# Designing a minibinder for an McjB domain

The target is a microcin J25-processing protein McjB C-terminal domain-containing protein from Eubacteriales: MTLLKLLEKFNELEWKSKKEFIKAYIYTGFFRAYILFIPFRKLAKRMGKVKCESPEEVDKDTYFEAERIGSIVSKASKYTFWKSLCLVQALTAQKLLRDKNISTTIYLGVLKDKKNNIIAHAWTRCGKYFVTGGENNEVFTVVAKFSN

The starting minibinder is: DEDEEDIELIVFLLALLVEFMNQEENPVVLRNLLKEIVEVAEKNEEAREIAVEILKEMKKSGNKEIYRFLETEVKVGGGSFFVYVLPPDEDDN

This is the structural model for those sequences.
């Protein structure tokens, strides 16, 4: 009952967050469609300036907005009908924060696991807070970063 | 300049390939990504060297499913991909 769970989670949100929840759901679908149909070189340009980082010092209001948006993206992504990859979640959080004129940095990192498989991960940072993909991101070696 | 941009692009595309394979992404997305990797590798020799090195490492480091997927999908799209990016496997017994 994915639709019923989606409506339940939407109804649990405060009015301020309901708008962002709808946007998050739409944006995950938009970026999912983007990776199906649009060249990835264009996606890279959309992610921002290469090898640049957003500010690490942000005011309290910006920090609270980033935390709220991260929670919303996480909730919306659990109930989409399409796969919400860690890159898609990072892009969605970046877009939502950009809509509020808040700068972010998206990272792509890699590591070798215990079985010598190469693993990749994408995450988004606002200030010192990791909006998406922050759990255990420290074990990855950053190979690309984009700031808008 | 354009050469440095190609190097940054190939690194980005290869990292995406790893991520999407890790998360069992749609074969259409993987095939489109592979086409872009080939395009960059064919026009920029340094980018090609990076792509070949990473794909060889994936084969050696237990990412054999990625390599076998690449062989299958590229053979449908044409053979020249293996000449420039994925050379024939000469070390298997």
């Amino acid at each position: 009952m994915t639709l019923l769970k989606l409506l339940e989670k939407f109804n649990e949100l405060e009015w301020k967050s309901k708008k962002e929840f709808i946007k998050a759901y739409i944006y995950t679908g938009f970026f999912r469609a983007y990776i199906l149909f649009i060249p990835f070189r264009k996606l890279a340009k959309r992610m921002g300036k290469v090898k640049c980082e957003s500010p690490e010092e942000v005011d309290k209001d910006t920090y609270f907005e980033a935390e709220r948006i991260g929670s919303i993206v996480s909730k919306a992504s659990k109930y989409t009908f399409w796969k919400s990859l860690c890159l898609v979640q990072a892009l969605t959080a970046q877009k939502l924060l950009r809509d509020k004129n808040i700068s972010t940095t998206i990272y792509l990192g890699v590591l070798k696991d215990k079985k010598n498989n190469i693993i990749a991960h994408a995450w988004t940072r606002c200030g010192k807070y990791f909006v998406t993909g922050g759990e255990n991101n420290e074990v990855f070696t950053v190979v690309a970063k984009f700031s808008n | 300049d354009e050469d440095e941009e190609d190097i940054e692009l190939i690194v980005f595309l290869l990292a995406l390939l790893v991520e999407f394979m890790n998360q069992e992404e749609n074969p259409v997305v993987l095939r489109n990504l592979l086409k872009e990797i080939v395009e960059v590798a064919e026009k920029n020799e340094e980018a090609r060297e990076i792509a070949v090195e990473i794909l060889k490492e994936m084969k050696k480091s237990g990412n054999k499913e990625i390599y076998r997927f690449l062989e299958t999908e590229v053979k449908v799209g044409g053979g020249s991909f293996f000449v420039y990016v994925l050379p024939p496997d000469e070390d298997d017994n």

The target site has a hydrophobic center around Phe40, Leu108 and Phe146, bordered by a strand carrying Ile118 to Ala122 and by the basic Arg32, Arg41, Lys51, Lys83 and Lys112. The binder lays its first helix across this center, with its second helix alongside.

All structures and outcomes here are computed, so each verdict on binding is a prediction rather than a measurement. Each mutant is built on and compared with the incumbent, the best design so far. Swaps are always in the binder.

## Mutant 1

What does p.Phe12Tyr + p.Ser61Glu do to the starting design? The modelled interface deteriorates sharply. Binder Phe12 nestles among target Phe40, Ala44, Met47, Leu108 and Phe146. In a shifted pose, tyrosine leaves Ala44, Met47 and Phe146 for target Ala120 and Val143, perhaps because its hydroxyl suits the greasy pocket poorly. Glu61, in the third helix, gains a hydrogen bond to target Asn116, but its separate effect is unknown.

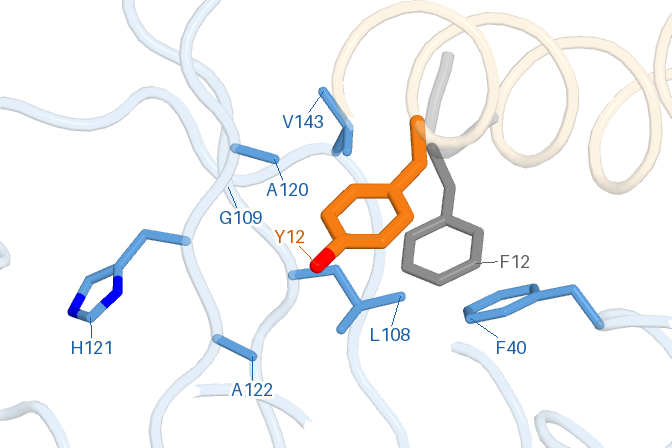
The p.Phe12Tyr swap in the new pose, with the old side chain gray, the new one orange, and target residues including Phe40, Leu108 and Val143 blue. Only one of the repeated predictions is pictured each time, with dashes for its possible hydrogen bonds; some don't hold up in repeat predictions, and the text doesn't count them.

## Mutant 2

How does p.Glu8Asp + p.Val18Ile fare? It ranks higher and becomes the incumbent. In the first helix, Asp8 keeps the salt bridge to target Lys51 and now rests against target Val50. Ile18 meets target Ile118, Ile119 and Ala120 as valine does, possibly filling the space better. Binder Asn22 also gains a hydrogen bond to the backbone of target Ile118. Either swap could be responsible.

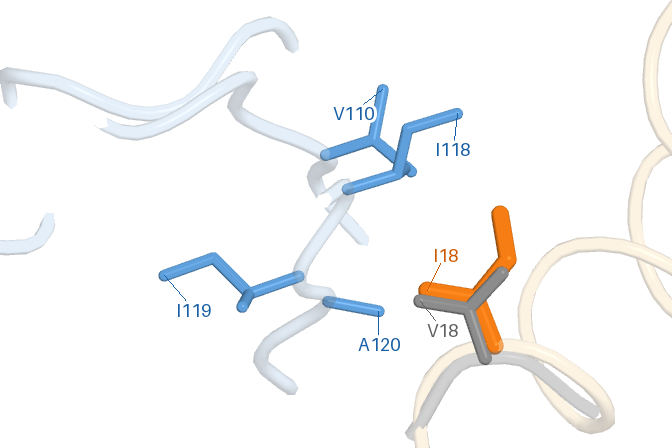
The p.Val18Ile swap beside target Val110, Ile118, Ile119 and Ala120.

## Mutant 3

Where does p.Asn22Met + p.Glu36Tyr rank? Far lower, with no reliable placement on the target. Methionine cannot replace Asn22's hydrogen bond to target Ile118. Glu36, in the second helix, hydrogen-bonds to the backbone of target Phe40 and Arg41 and pairs with that arginine's charge, a role that neutral, bulky tyrosine probably cannot fill.

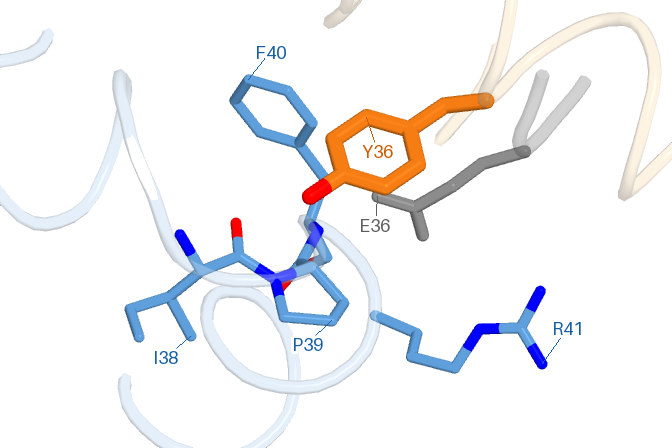
The p.Glu36Tyr swap laid onto the earlier pose, near target Pro39, Phe40 and Arg41.

## Mutant 4

What follows from p.Asp8Thr + p.Glu19Asp? Predicted affinity decreases greatly. Thr8 gives up the salt bridge to target Lys51 and bonds to the backbone of target Val143 as the pose shifts. Further along the first helix, Glu19 lies against target Cys86 and Ala120, whereas the shorter aspartate hardly reaches the surface.

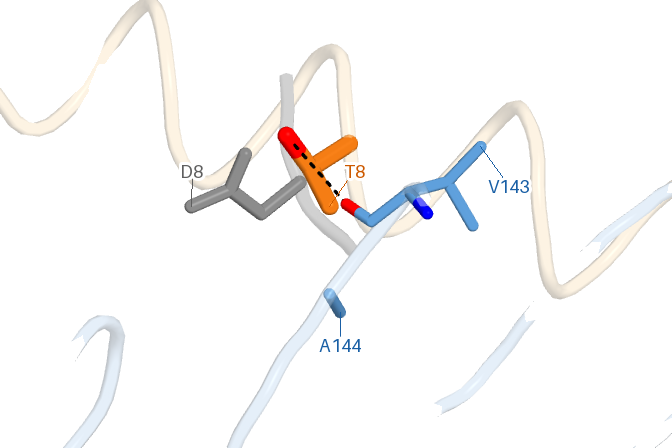
The p.Asp8Thr swap in the new pose, beside target Val143 and Ala144.

## Mutant 5

And p.Gln23Pro + p.Glu36Arg? This mutant comes out far behind in the prediction, and its pose is uncertain. The incumbent's Gln23 touches target Leu85 and makes a backbone hydrogen bond to target Lys83. Proline may distort that helix end, while Arg36 would bring a positive charge up to target Arg41.

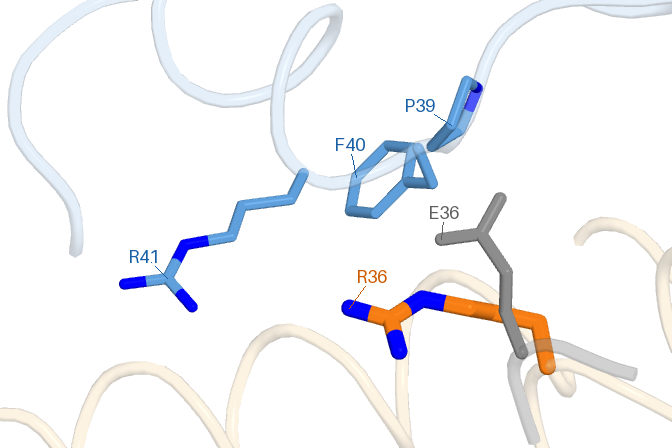
The p.Glu36Arg swap with target Pro39, Phe40 and Arg41.

## Mutant 6

How does p.Val11Ile + p.Leu13Met compare? It ranks about level, so the incumbent stays. On the first helix, position 11 still touches target Val143 and position 13 still touches target Phe40. Both seem to tolerate a similar hydrophobic side chain.

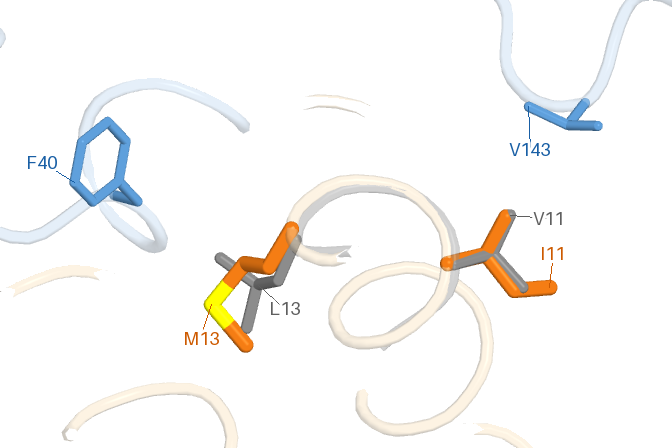
The p.Val11Ile + p.Leu13Met swaps with target Phe40 and Val143.

## Mutant 7

What happens with p.Leu33Val + p.Glu57Ser? The pair is predicted to impair binding severely. Val33 keeps the second helix's contact with target Phe40, though with a smaller side chain. In the third helix, Ser57 loses glutamate's salt bridge to target Lys112 and only grazes target Ile118. Lost charge pairing, thinner packing or both may be the cause.

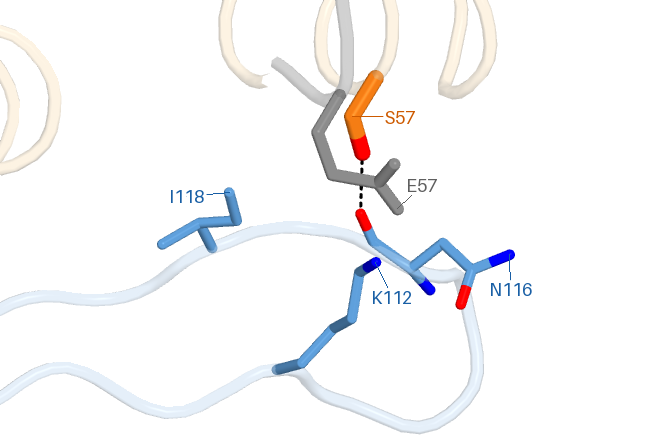
The p.Glu57Ser swap near target Lys112, Asn116 and Ile118.

## Mutant 8

Where does p.Glu4Trp + p.Glu25Trp land? It comes out behind in the prediction. Glu4 only brushes target Lys51, while Trp4 reaches target Ala44, Val50 and Phe146. In the binder's loop, however, Trp25 finds no lasting partner, and the salt bridge to target Arg32 passes to Glu24. Binder Asp8, Leu13 and Glu19 also lose packing, which may outweigh the gain.

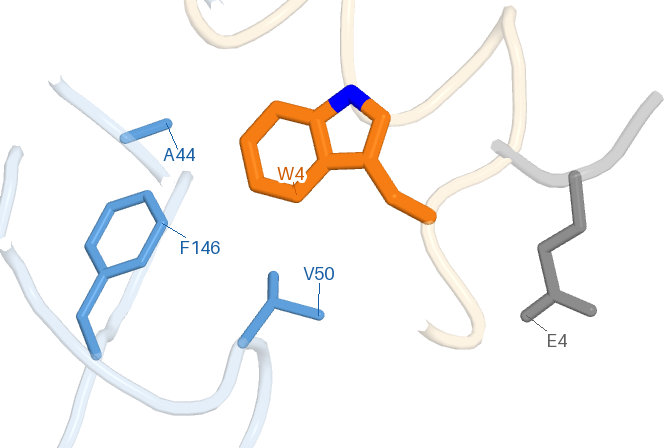
The p.Glu4Trp swap in the new pose, with target Ala44, Val50 and Phe146.

## Mutant 9

What is the effect of p.Phe20Tyr + p.Glu36Ile? The mutant ranks much lower and has no dependable pose. Phe20, in the first helix, sits among target Ile35, Phe40, Leu85 and Leu87, where a hydroxyl may be costly to bury. Isoleucine at 36 can offer neither glutamate's hydrogen bonds nor its salt bridge.

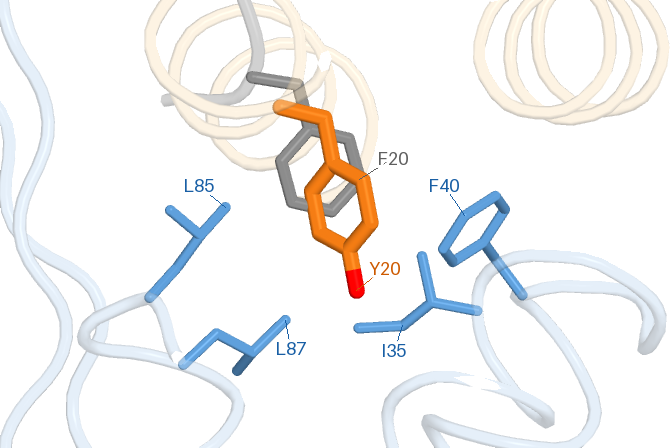
The p.Phe20Tyr swap laid onto the earlier pose, among target Ile35, Phe40, Leu85 and Leu87.

## Mutant 10

How about p.Ile18Val + p.Asn22Met? Predicted affinity decreases steeply, and no clear pose emerges. Both positions face the target strand at Ile118 and Ile119. Since the starting design docks with Val18, suspicion falls more on Met22, which removes a hydrogen-bonding amide as in mutant 3, though it is never tested alone.

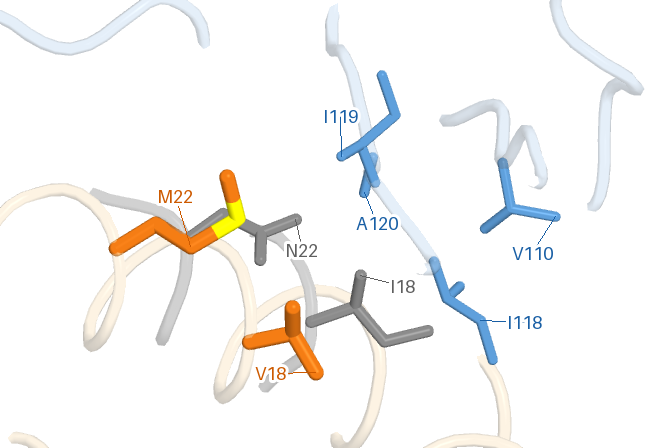
The p.Ile18Val + p.Asn22Met swaps laid onto the earlier pose, by target Val110, Ile118, Ile119 and Ala120.

## Mutant 11

What does p.Val29Leu + p.Leu33Asp bring? It ranks far below the incumbent and cannot be placed with confidence. On the second helix, Val29 fits against target Ile35, Leu36 and Phe40, and Leu33 leans on the same ring. Leucine at 29 may crowd this patch, and aspartate would put a charge against it.

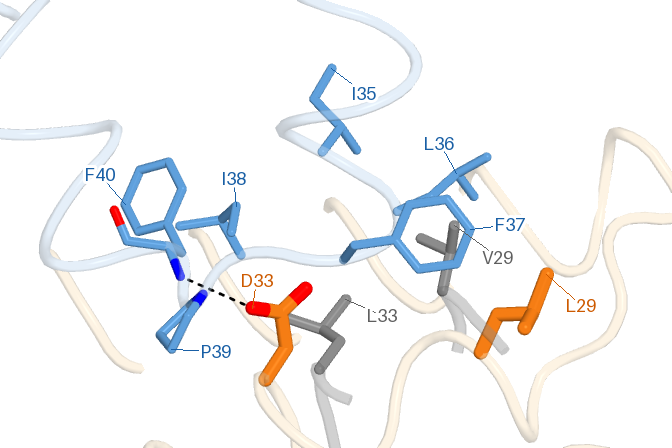
The p.Val29Leu + p.Leu33Asp swaps beside the target stretch from Ile35 to Phe40.

## Mutant 12

How does p.Leu13Asn + p.Glu36Asp perform? It is predicted to impair binding heavily, leaving the pose unresolved. Asparagine puts a polar group where Leu13 covers target Phe40. Asp36 keeps the charge but may be too short to reach the backbone of target Phe40 and Arg41.

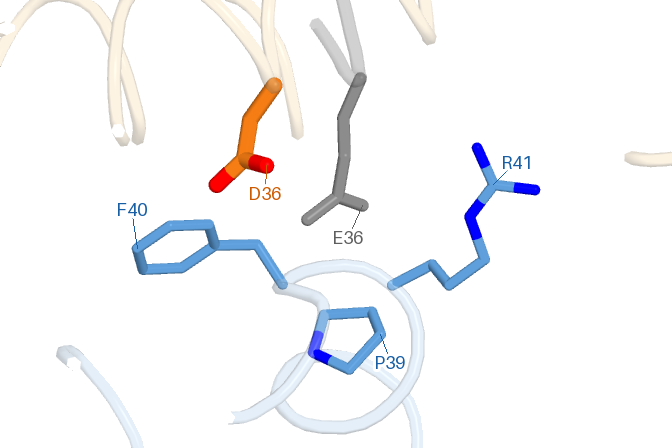
The p.Glu36Asp swap laid onto the earlier pose, near target Pro39, Phe40 and Arg41.

## Mutant 13

What comes of p.Glu19Met + p.Glu25Asp? The modelled interface improves, and this mutant takes over as the incumbent. Met19 keeps glutamate's contacts with target Cys86 and Ala120 and extends to His121 and Ala122, suggesting that a long nonpolar chain suits this spot. In the loop, position 25 switches its salt bridge from target Arg32 to Lys83, while binder Glu24 picks up that arginine. The credit cannot be divided between the swaps.

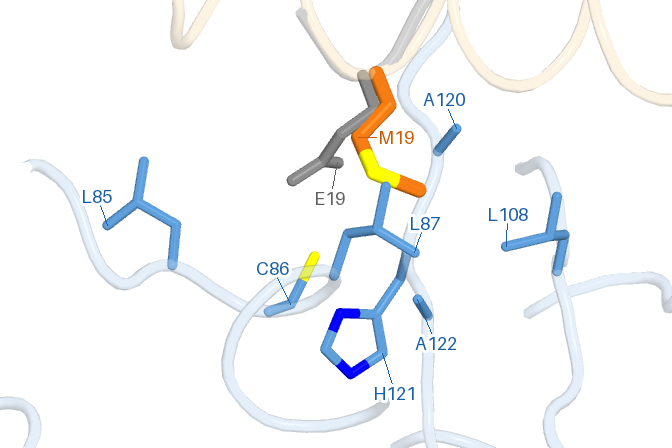
The p.Glu19Met swap among target residues including Cys86, Ala120, His121 and Ala122.

## Mutant 14

Where does p.Phe12Glu + p.Asn32Glu stand? Far behind in the prediction. Glu12 retains only target Phe146 from the pocket that phenylalanine fills. Asn32, in the second helix, scarcely meets target Leu36, and Glu32 holds no stable contact, so replacing the ring with a charge is the likelier cause.

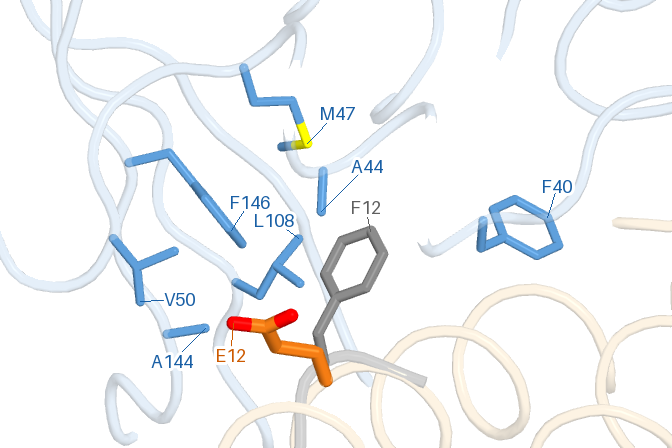
The p.Phe12Glu swap with target residues including Phe40, Met47, Leu108 and Phe146.

## Mutant 15

What about p.Asp8Glu + p.Leu13Glu? The modelled interface deteriorates badly, and the binder docks differently. Position 8 leaves target Val50 and Lys51 for Val143, while Glu13 replaces leucine against target Phe40. The starting design accommodates Glu8, so the charge beside that ring is the stronger suspect.

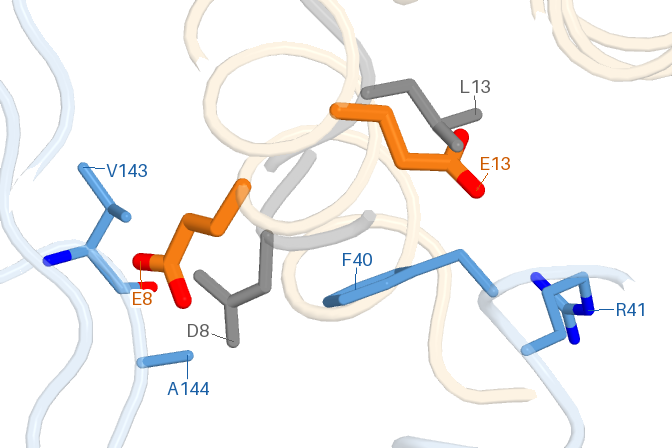
The p.Asp8Glu + p.Leu13Glu swaps in the new pose, with target Phe40, Arg41, Val143 and Ala144.

## Mutant 16

How does p.Phe12Glu + p.Glu36Leu turn out? It ranks far lower, without a trustworthy pose. The swaps remove both the ring that fills the target's hydrophobic pocket and the carboxylate that holds target Arg41. Each site probably receives the chemistry better suited to the other.

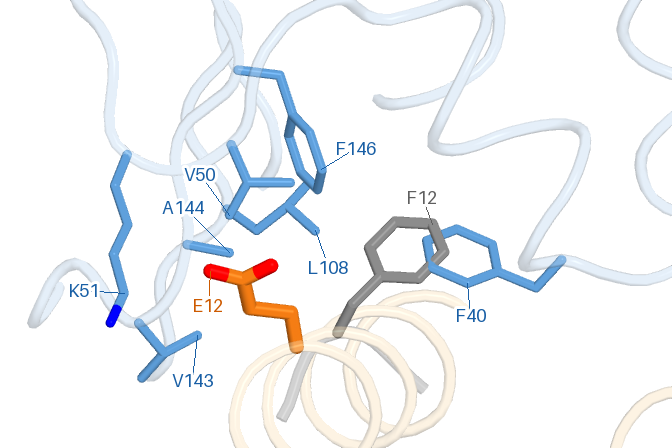
The p.Phe12Glu swap near target residues including Phe40, Leu108, Val143 and Phe146.

## Mutant 17

What does p.Lys59Leu + p.Lys60Gly do? Predicted affinity is essentially unchanged, and the incumbent remains. Neither third-helix position has a consistent target contact before or after, which plausibly explains the tie.

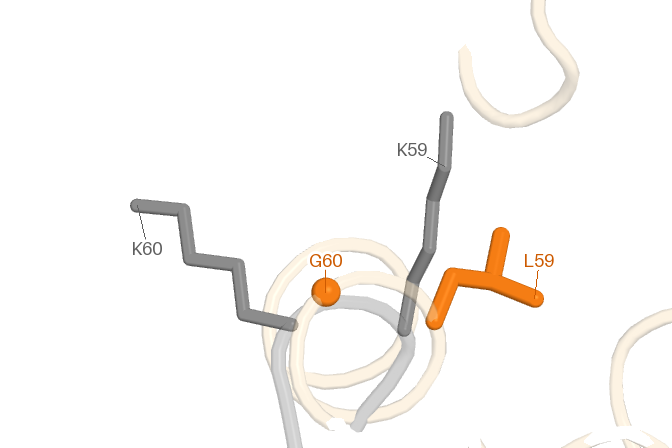
The p.Lys59Leu + p.Lys60Gly swaps, with no target residue close enough to draw.

## What the target wants

The best design overall is mutant 13, which carries p.Glu8Asp + p.Val18Ile + p.Glu19Met + p.Glu25Asp. It ranks higher than the start, and its interface is predicted with confidence.

Its sequence is: DEDEEDIDLIVFLLALLIMFMNQEDNPVVLRNLLKEIVEVAEKNEEAREIAVEILKEMKKSGNKEIYRFLETEVKVGGGSFFVYVLPPDEDDN

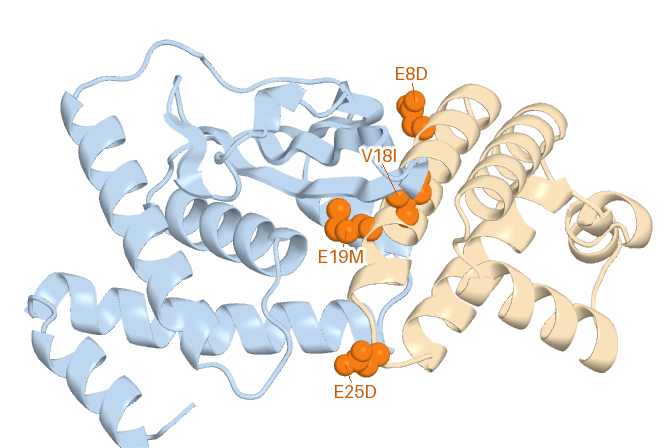
The final complex, with the target pale blue, the binder pale orange and side chains that differ from the start as orange spheres.

The predictions favor a hydrophobic binder face around target Phe40: phenylalanines at 12 and 20, supported by Leu13, Leu16, Val29 and Leu33. Along the target strand from Ile118 to Ala122, they favor nonpolar Ile18 and long, flexible Met19, with Asn22 retained nearby.

At the rim, they favor acids facing the target's basic residues. Binder Glu36 pairs with target Arg41 and the adjoining backbone, and every mutant that replaces it ranks far lower. Binder Asp8, Glu24, Asp25 and Glu57 pair with target Lys51, Arg32, Lys83 and Lys112, respectively.

Because the swaps come in pairs, lessons about single positions remain inferences. Similar hydrophobic residues at 11 and 13 appear tolerated, as do the changes away from the interface at 59 and 60. The predictions argue against hydroxyls or charges in the hydrophobic center, short side chains at 19 or 57, methionine at 22, proline at 23, and giving up the rim's salt bridges.